Student: Which surface of adenylate kinase does this nanobody cover?

Target: MRVVLVGPPGAGKGTQAQILASKLSIPKVSTGDIFRANVSGGTELGKKAQAYMDRGDLVPDEITNAMVRDRLAEDDARAGFLLDGFPRNLAQAETLDEMLADLGVKLDVVLELVVDEEEVIRRLAERARIDNRSDDNEETIRHRLVVYREQTAPLVSFYEKRGLLEKIDAVGPIEEVTQRAMTALKSRA

Starting nanobody: QLQLVESGGGLVQAGGSMRLSCAASRNYFPDEAGWHRQAPGKQRELVAKIDFFSIDYADSVKGRFTISRDNTKNTVYLQMNSLKVEDTAVYYCAARKEDGPLRYWGQGTQVTVSS

In silico complex, binder last:
Amino acid sequence: MRVVLVGPPGAGKGTQAQILASKLSIPKVSTGDIFRANVSGGTELGKKAQAYMDRGDLVPDEITNAMVRDRLAEDDARAGFLLDGFPRNLAQAETLDEMLADLGVKLDVVLELVVDEEEVIRRLAERARIDNRSDDNEETIRHRLVVYREQTAPLVSFYEKRGLLEKIDAVGPIEEVTQRAMTALKSRA
Amino acid sequence: QLQLVESGGGLVQAGGSMRLSCAASRNYFPDEAGWHRQAPGKQRELVAKIDFFSIDYADSVKGRFTISRDNTKNTVYLQMNSLKVEDTAVYYCAARKEDGPLRYWGQGTQVTVSS
């Protein structure tokens, strides 16, 4: 099964990604891990990416896309994968479709974790207060959620139009959210 | 646990330059890294942050400060040029896992800009 997971800050995306990947017996593929592996492994792509970061420049999407393509072609990803943190924009989503077509496979589903934004704001602000971290106040957290929604809307629409989107209520205990996600995954043909 | 250690602070004349470094104790740097500062009597504010997809600067430092990272050394840098007295603050390194709710913080390093 080939899955993309999207969700806002505070939705528990990383926790759900790990649990779902384990239950499906597929690798969890994150862009951060891909970058780190290429840099620490001294690959040509890793060296190129590091040169940009050394200068304080953004890594071009071309390099990121090549790293993702290499990762998805590995043997452990042959039966499926769960992508966390990629795609992040429409251009990357279109590139992902091309990568998968070249591999002779298709994306099966995009899971969107949907949260109660006011509850997320309350929880994150309370945690910041307990940890004595004044920079994570309610206003800052709300801004992060607004930015996330603005950046994600075209991506969600792209997958919704293709019939790939499953919205998952991410409110409540971890186990209940996992069950909702597994039910949605099992219902996909 | 992730530990962050800042270095490079000190006294510098206005118009001068200074480079801050932040080394992480793990075998990899978290996805998001950045610098915050706190002047006496003020709230801590973001100065710059970097992840794999974006770089953000506070308006007051754009064009003067540059954030960069060396993932082979698990280190993030802040190059500060054209320093102003208003830049005087304790500078804190911060890092966050992608989608994580909480930041890890360094102990801070004092930057003092004299006229």

Tutor: Its CDR1 loop meets target Arg36, CDR2 lies against target Phe35, Met53, Leu58 and Arg88, and CDR3 reaches the target's charged stretch from Arg127 to Arg144. Numbering is sequential along each chain. All structures and binding effects here are computed, not measured.

Student: Any binding penalty from I55N, R96A and L102E?

Tutor: Yes, a large predicted one. Binder Ile55 and Leu102 originally rest on target Leu58 and Arg127. The mutant has no reliable placement, so its contacts cannot explain why.

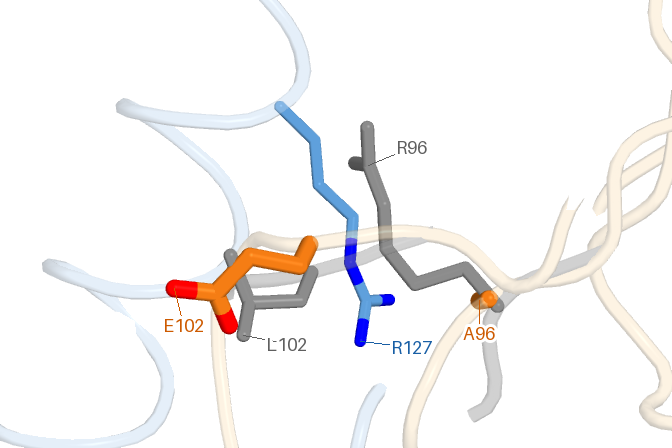
L102E and R96A with target Arg127, old binder overlaid on the new pose; old side chains are gray, new ones orange and target residues blue. Dashes in these pictures mark polar contacts in a single prediction; the description keeps to bonds found in a majority of the models.

Student: Would F53N, S54Y and D99I make binding worse or better?

Tutor: Far worse, by prediction, with no dependable pose. Binder Phe53 had nestled against target Thr31, Thr64 and Arg88, which small, neutral asparagine may cover poorly.

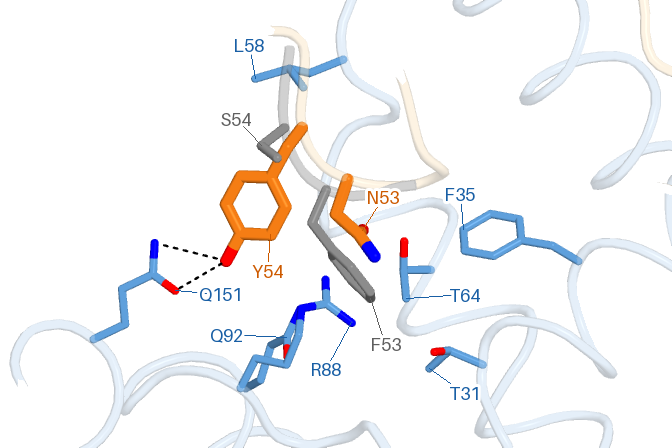
F53N and S54Y with target Thr31, Leu58 and Arg88.

Student: So if I introduce I55N, L102E and R103D, does binding go down?

Tutor: Yes, predicted binding drops sharply, and the pose is uncertain. Binder Arg103 had paired with target Asp135 and Asp136, which could repel an aspartate.

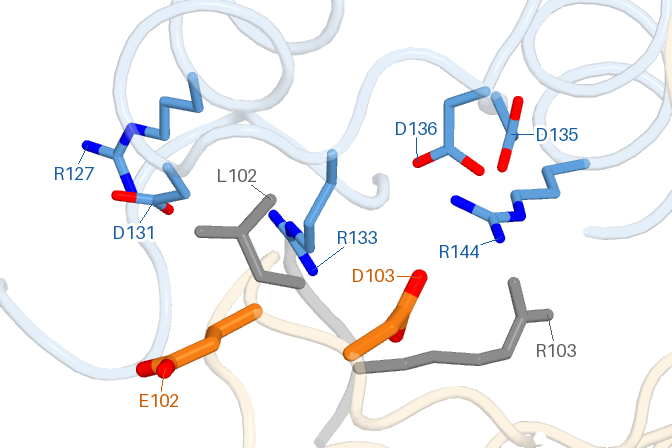
R103D and L102E with target Arg127, Asp135 and Asp136.

Student: Any penalty from Y28M, D31H and L102W?

Tutor: Yes, a heavy computed penalty. Binder Tyr28 and Asp31 normally hold target Arg36 through packing and a salt bridge. Mostly neutral histidine would likely forfeit that bridge, though no trustworthy pose emerges.

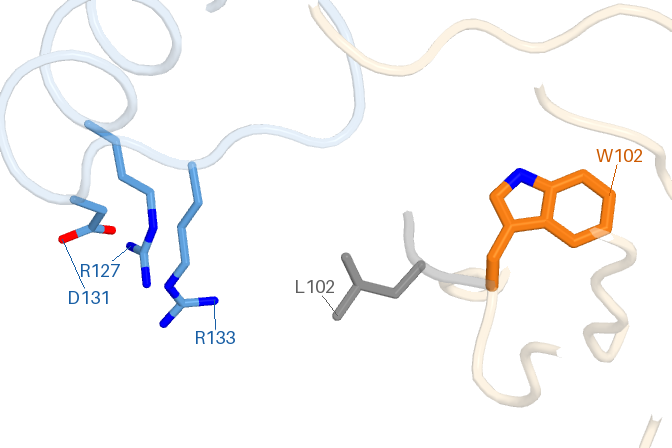
L102W with target Arg127, Asp131 and Arg133.

Student: Hypothetically, are F53M, I55H and L102W worse or better?

Tutor: Worse, as modelled. Binder His55 and Trp102 add hydrogen bonds to target Gly56 and Asp136, but the methionine misses target Thr64, and binder Phe52 leaves target Met53. Lost packing may outweigh the new bonds.

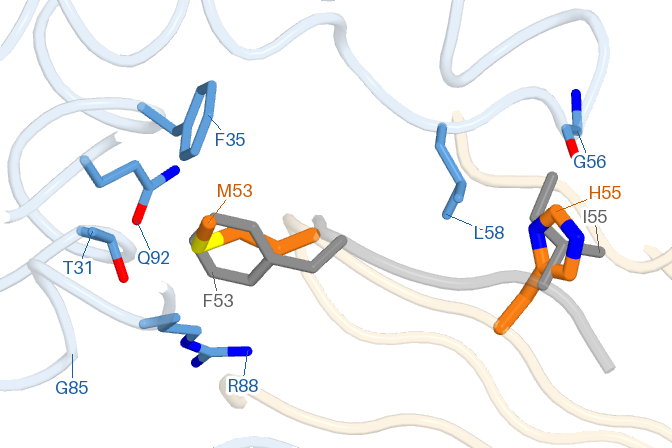
F53M and I55H with target Thr31, Gly56 and Arg88.

Student: Does binding fall with F53S, R96D and P101F?

Tutor: Yes, it is predicted to fall. Binder Phe101 adds contact with target Arg127, and binder Asp96 ends a like-charge approach to target Arg144. However, binder Ser53 replaces the ring's packing with just a hydrogen bond to target Arg88.

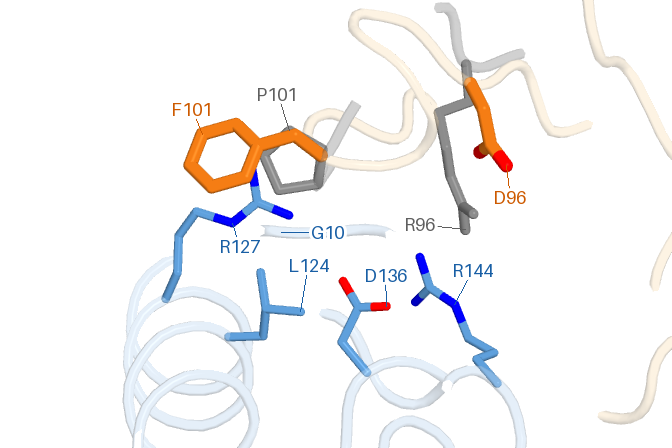
P101F and R96D with target Leu124, Arg127 and Arg144.

Student: Any cost to F53L, L102D and R103S?

Tutor: None predicted, and no bonus either. Binder Leu53 keeps nonpolar contact with target Thr31 and Arg88. The mutated CDR3 residues disengage, but the pose shifts and the framework reaches target Asp135, perhaps compensating.

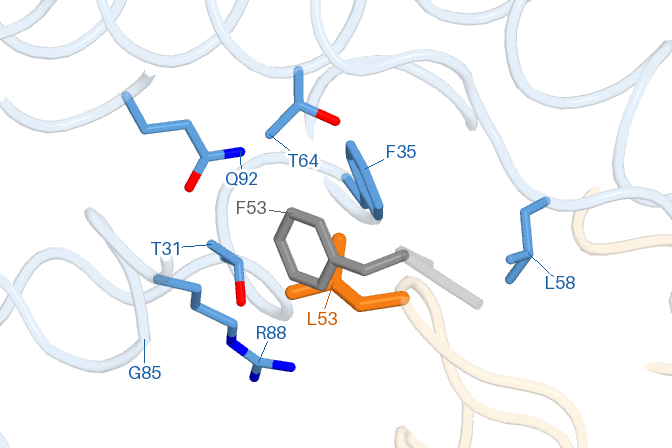
F53L with target Thr31, Phe35 and Arg88.

Student: Would D31H, F53Y and P101I weaken or strengthen binding?

Tutor: Weaken it, computationally. Binder Ile101 finds nonpolar company around target Leu124 and Ile141, but binder His31 loses the salt bridge to target Arg36. In the shifted pose, binder Phe52 also leaves target Gly32 and Phe35.

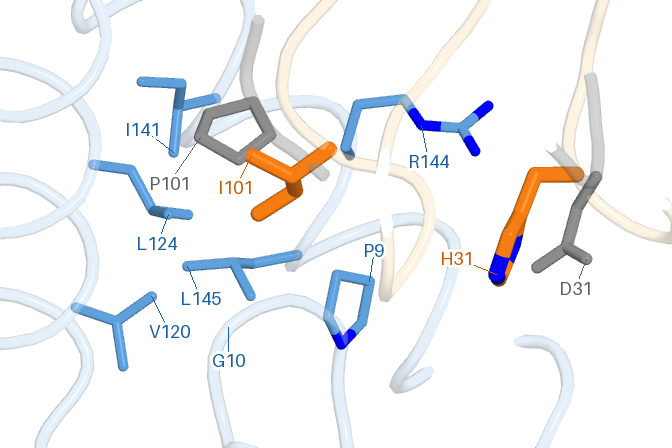
P101I and D31H with target Leu124 and Ile141, old binder overlaid on the new pose.

Student: If I put F52W, P101E and R103P into the starting design, does binding go down?

Tutor: No, predicted binding goes up, making this the current lead. Binder Trp52 covers target Gly32, Phe35 and Met53 as phenylalanine did, perhaps more fully. Binder Glu101 and Pro103 only graze the surface, giving up the old packing and salt bridges, while binder Gly100's backbone gains a hydrogen bond to target Arg127. No single mutation can take the credit.

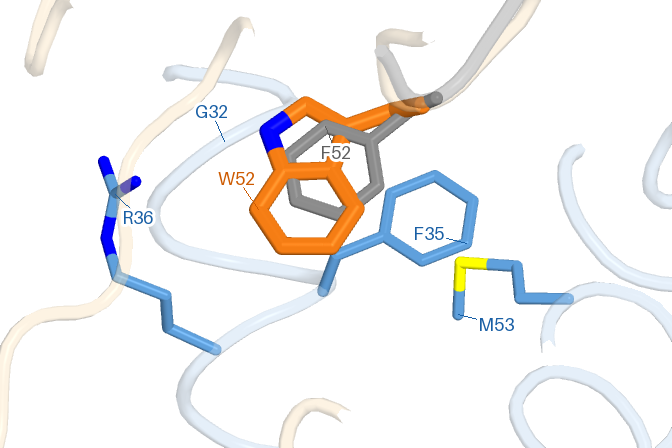
F52W with target Gly32, Phe35 and Met53.

Student: Any penalty from adding W52Y, D99W and Y104Q to that lead?

Tutor: Yes, a predicted penalty. Binder Tyr52 no longer reaches target Met53, and binder Trp99 cannot keep aspartate's salt bridge to target Arg144. New salt bridges elsewhere apparently fall short.

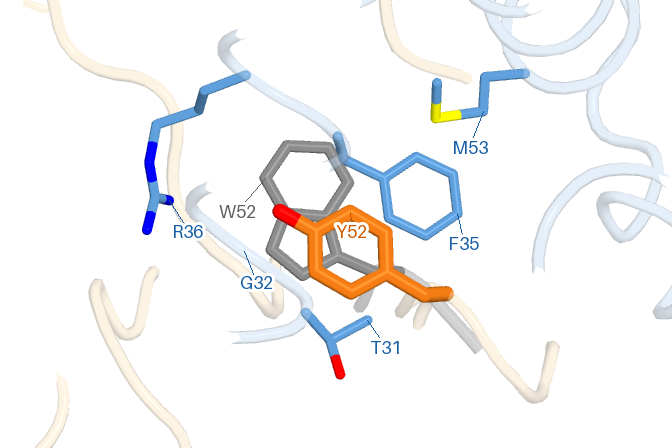
W52Y with target Gly32, Phe35 and Met53.

Student: Would F53E, K97N and D99Y leave it worse or better?

Tutor: Much worse in the prediction, with no credible pose. Removing binder Asp99's attraction to target Arg144 may contribute.

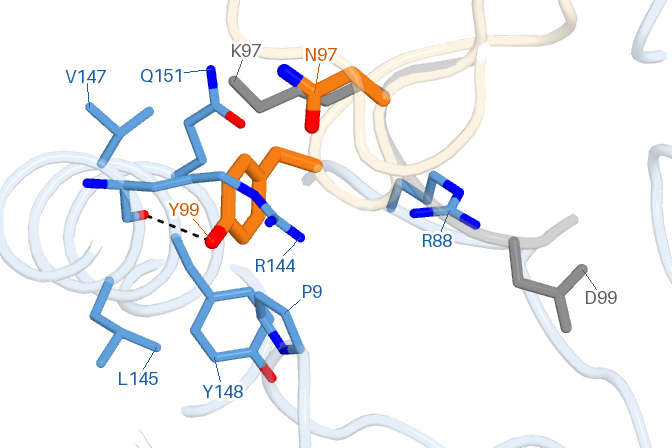
D99Y and K97N with target Pro9 and Arg144, old binder overlaid on the new pose.

Student: Does binding drop with D51Y, F53E and I55Q?

Tutor: Yes, modelled binding drops steeply, and the placement is unresolved. Binder Ile55 had lain along target Gly56, Asp57 and Leu58, where polar glutamine may fit poorly.

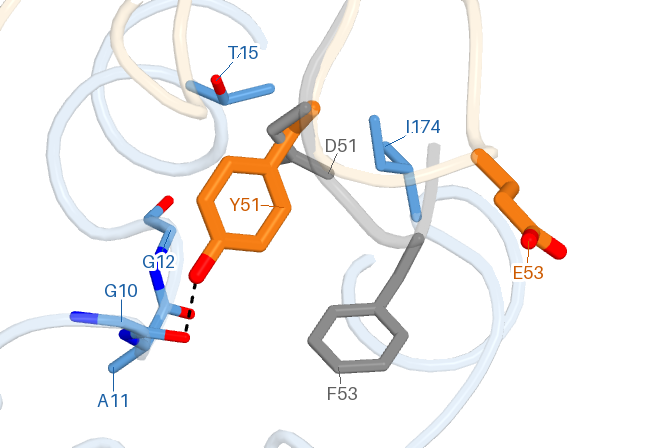
D51Y and F53E with target Gly10 and Thr15, old binder overlaid on the new pose.

Student: Any penalty from P30W, D31W and W52D?

Tutor: Yes, a severe one is expected, with no convincing pose. The binder loses both the acid paired with target Arg36 and the ring against target Phe35, plausibly undoing neighbouring anchors.

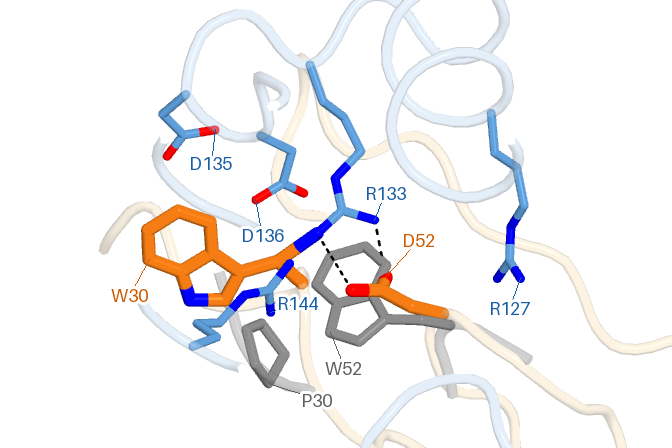
W52D and P30W with target Arg127 and Arg133, old binder overlaid on the new pose.

Student: Worse or better with S54L, D99I and L102Y?

Tutor: Far worse, as computed, and the pose is indeterminate. Binder Asp99's charge disappears again, and tyrosine may be too bulky where binder Leu102 sits among target Arg127, Asp131 and Arg133.

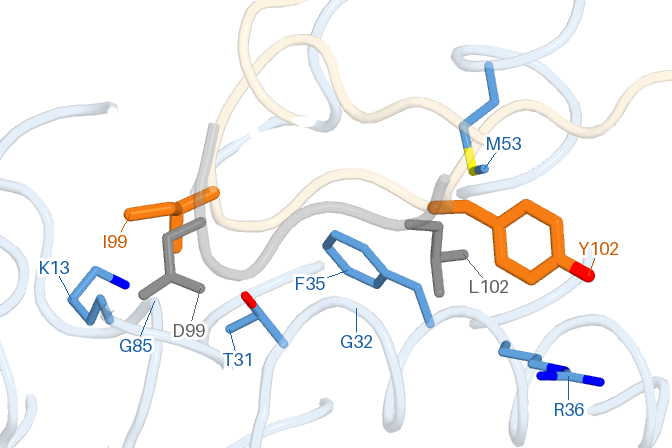
L102Y and D99I with target Lys13 and Phe35, old binder overlaid on the new pose.

Student: If I introduce W52I, F53D and G100N, does binding decline?

Tutor: No, predicted binding holds about steady, so the current lead stays. In a shifted pose, binder Ile52 retains only target Phe35, but binder Asp53 forms a salt bridge with target Arg88 and binder Asn100 hydrogen-bonds to target Thr15. Those gains may offset the lost packing.

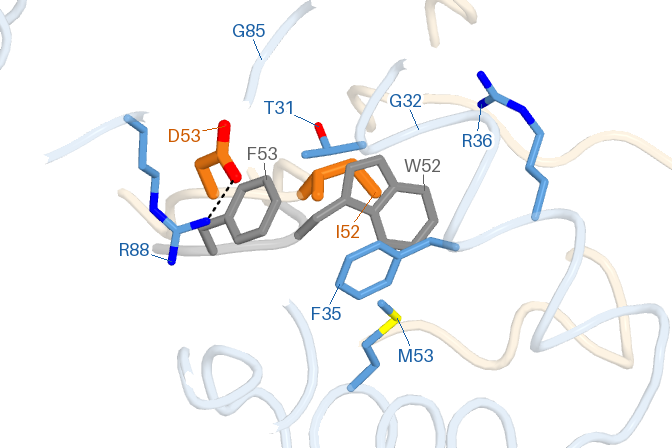
F53D and W52I with target Phe35, Met53 and Arg88.

Student: Any cost from I55R, K97W and L102W?

Tutor: Yes, a large predicted cost. Charge replaces binder Ile55 beside target Leu58, and bulky rings replace side chains touching target Arg36 and Arg127. Crowding is possible, but there is no reliable pose to confirm it.

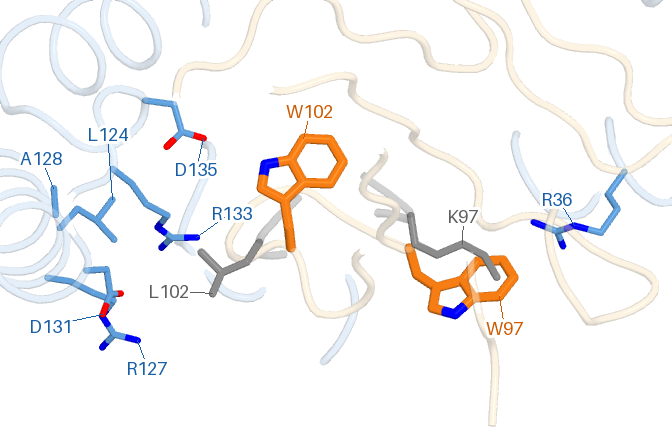
L102W and K97W with target Arg36, Arg127 and Arg133.

Student: Would F29I, F53E and L102D make it worse or better?

Tutor: Slightly better, by prediction, and this becomes the current lead. Binder Glu53 still lies against target Thr64 and Arg88, adding a hydrogen bond and a salt bridge, respectively. Binder Asp102 trades packing for a salt bridge with target Arg127, and binder Ile29 keeps its backbone bond to target Arg36. F53E also appears in far worse rounds, so its companions seem to matter.

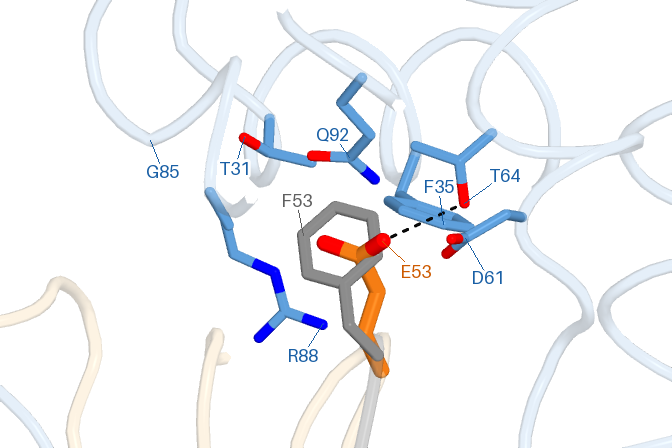
F53E with target Phe35, Thr64 and Arg88.

Student: So if I add A33M, S54D and D56E, does binding go down?

Tutor: No, computed binding rises slightly, and these are kept. Where serine merely brushed target Leu58, binder Asp54 forms another salt bridge to target Arg88. Binder Arg96 also pairs with target Asp136. Binder Met33 and Glu56 make little or no contact, leaving their contribution unclear.

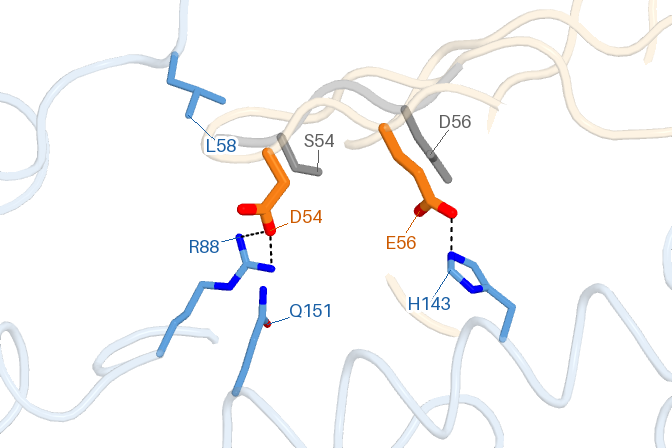
S54D and D56E with target Leu58, Arg88 and His143.

Student: Which design comes out best overall?

Tutor: That one, predicted to bind far better than the start, with a confidently modelled interface. It carries F29I, A33M, F52W, F53E, S54D, D56E, P101E, L102D and R103P.

Its sequence: QLQLVESGGGLVQAGGSMRLSCAASRNYIPDEMGWHRQAPGKQRELVAKIDWEDIEYADSVKGRFTISRDNTKNTVYLQMNSLKVEDTAVYYCAARKEDGEDPYWGQGTQVTVSS

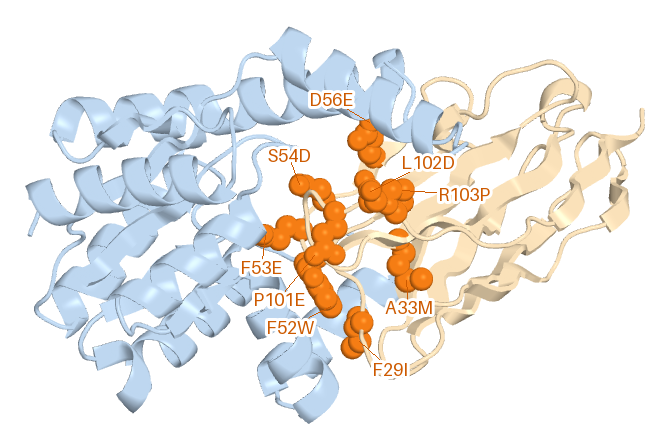
The whole final complex, with the target pale blue, the binder pale orange and side chains differing from the start as orange spheres.

Student: What does this target want from a binder?

Tutor: The predictions favor acids facing its arginines, alongside nonpolar packing, though grouped mutations make each preference an inference. Binder Asp31 and Glu98 pair with target Arg36, and binder Glu53 and Asp54 with target Arg88. Binder Trp52 supplies a broad ring against target Phe35 and Met53, and binder Ile55 a hydrophobic branch against target Leu58. The binder's framework Arg69 and Asn71 hydrogen-bond to target Gln50.

CDR3 is less clear: binder Arg103 is replaceable, and binder Asp102's salt bridge does not persist in the best design. The predictions favor keeping binder Asp31 and Asp99, and avoiding polar or charged residues at binder position 55 and aromatic ones at 102.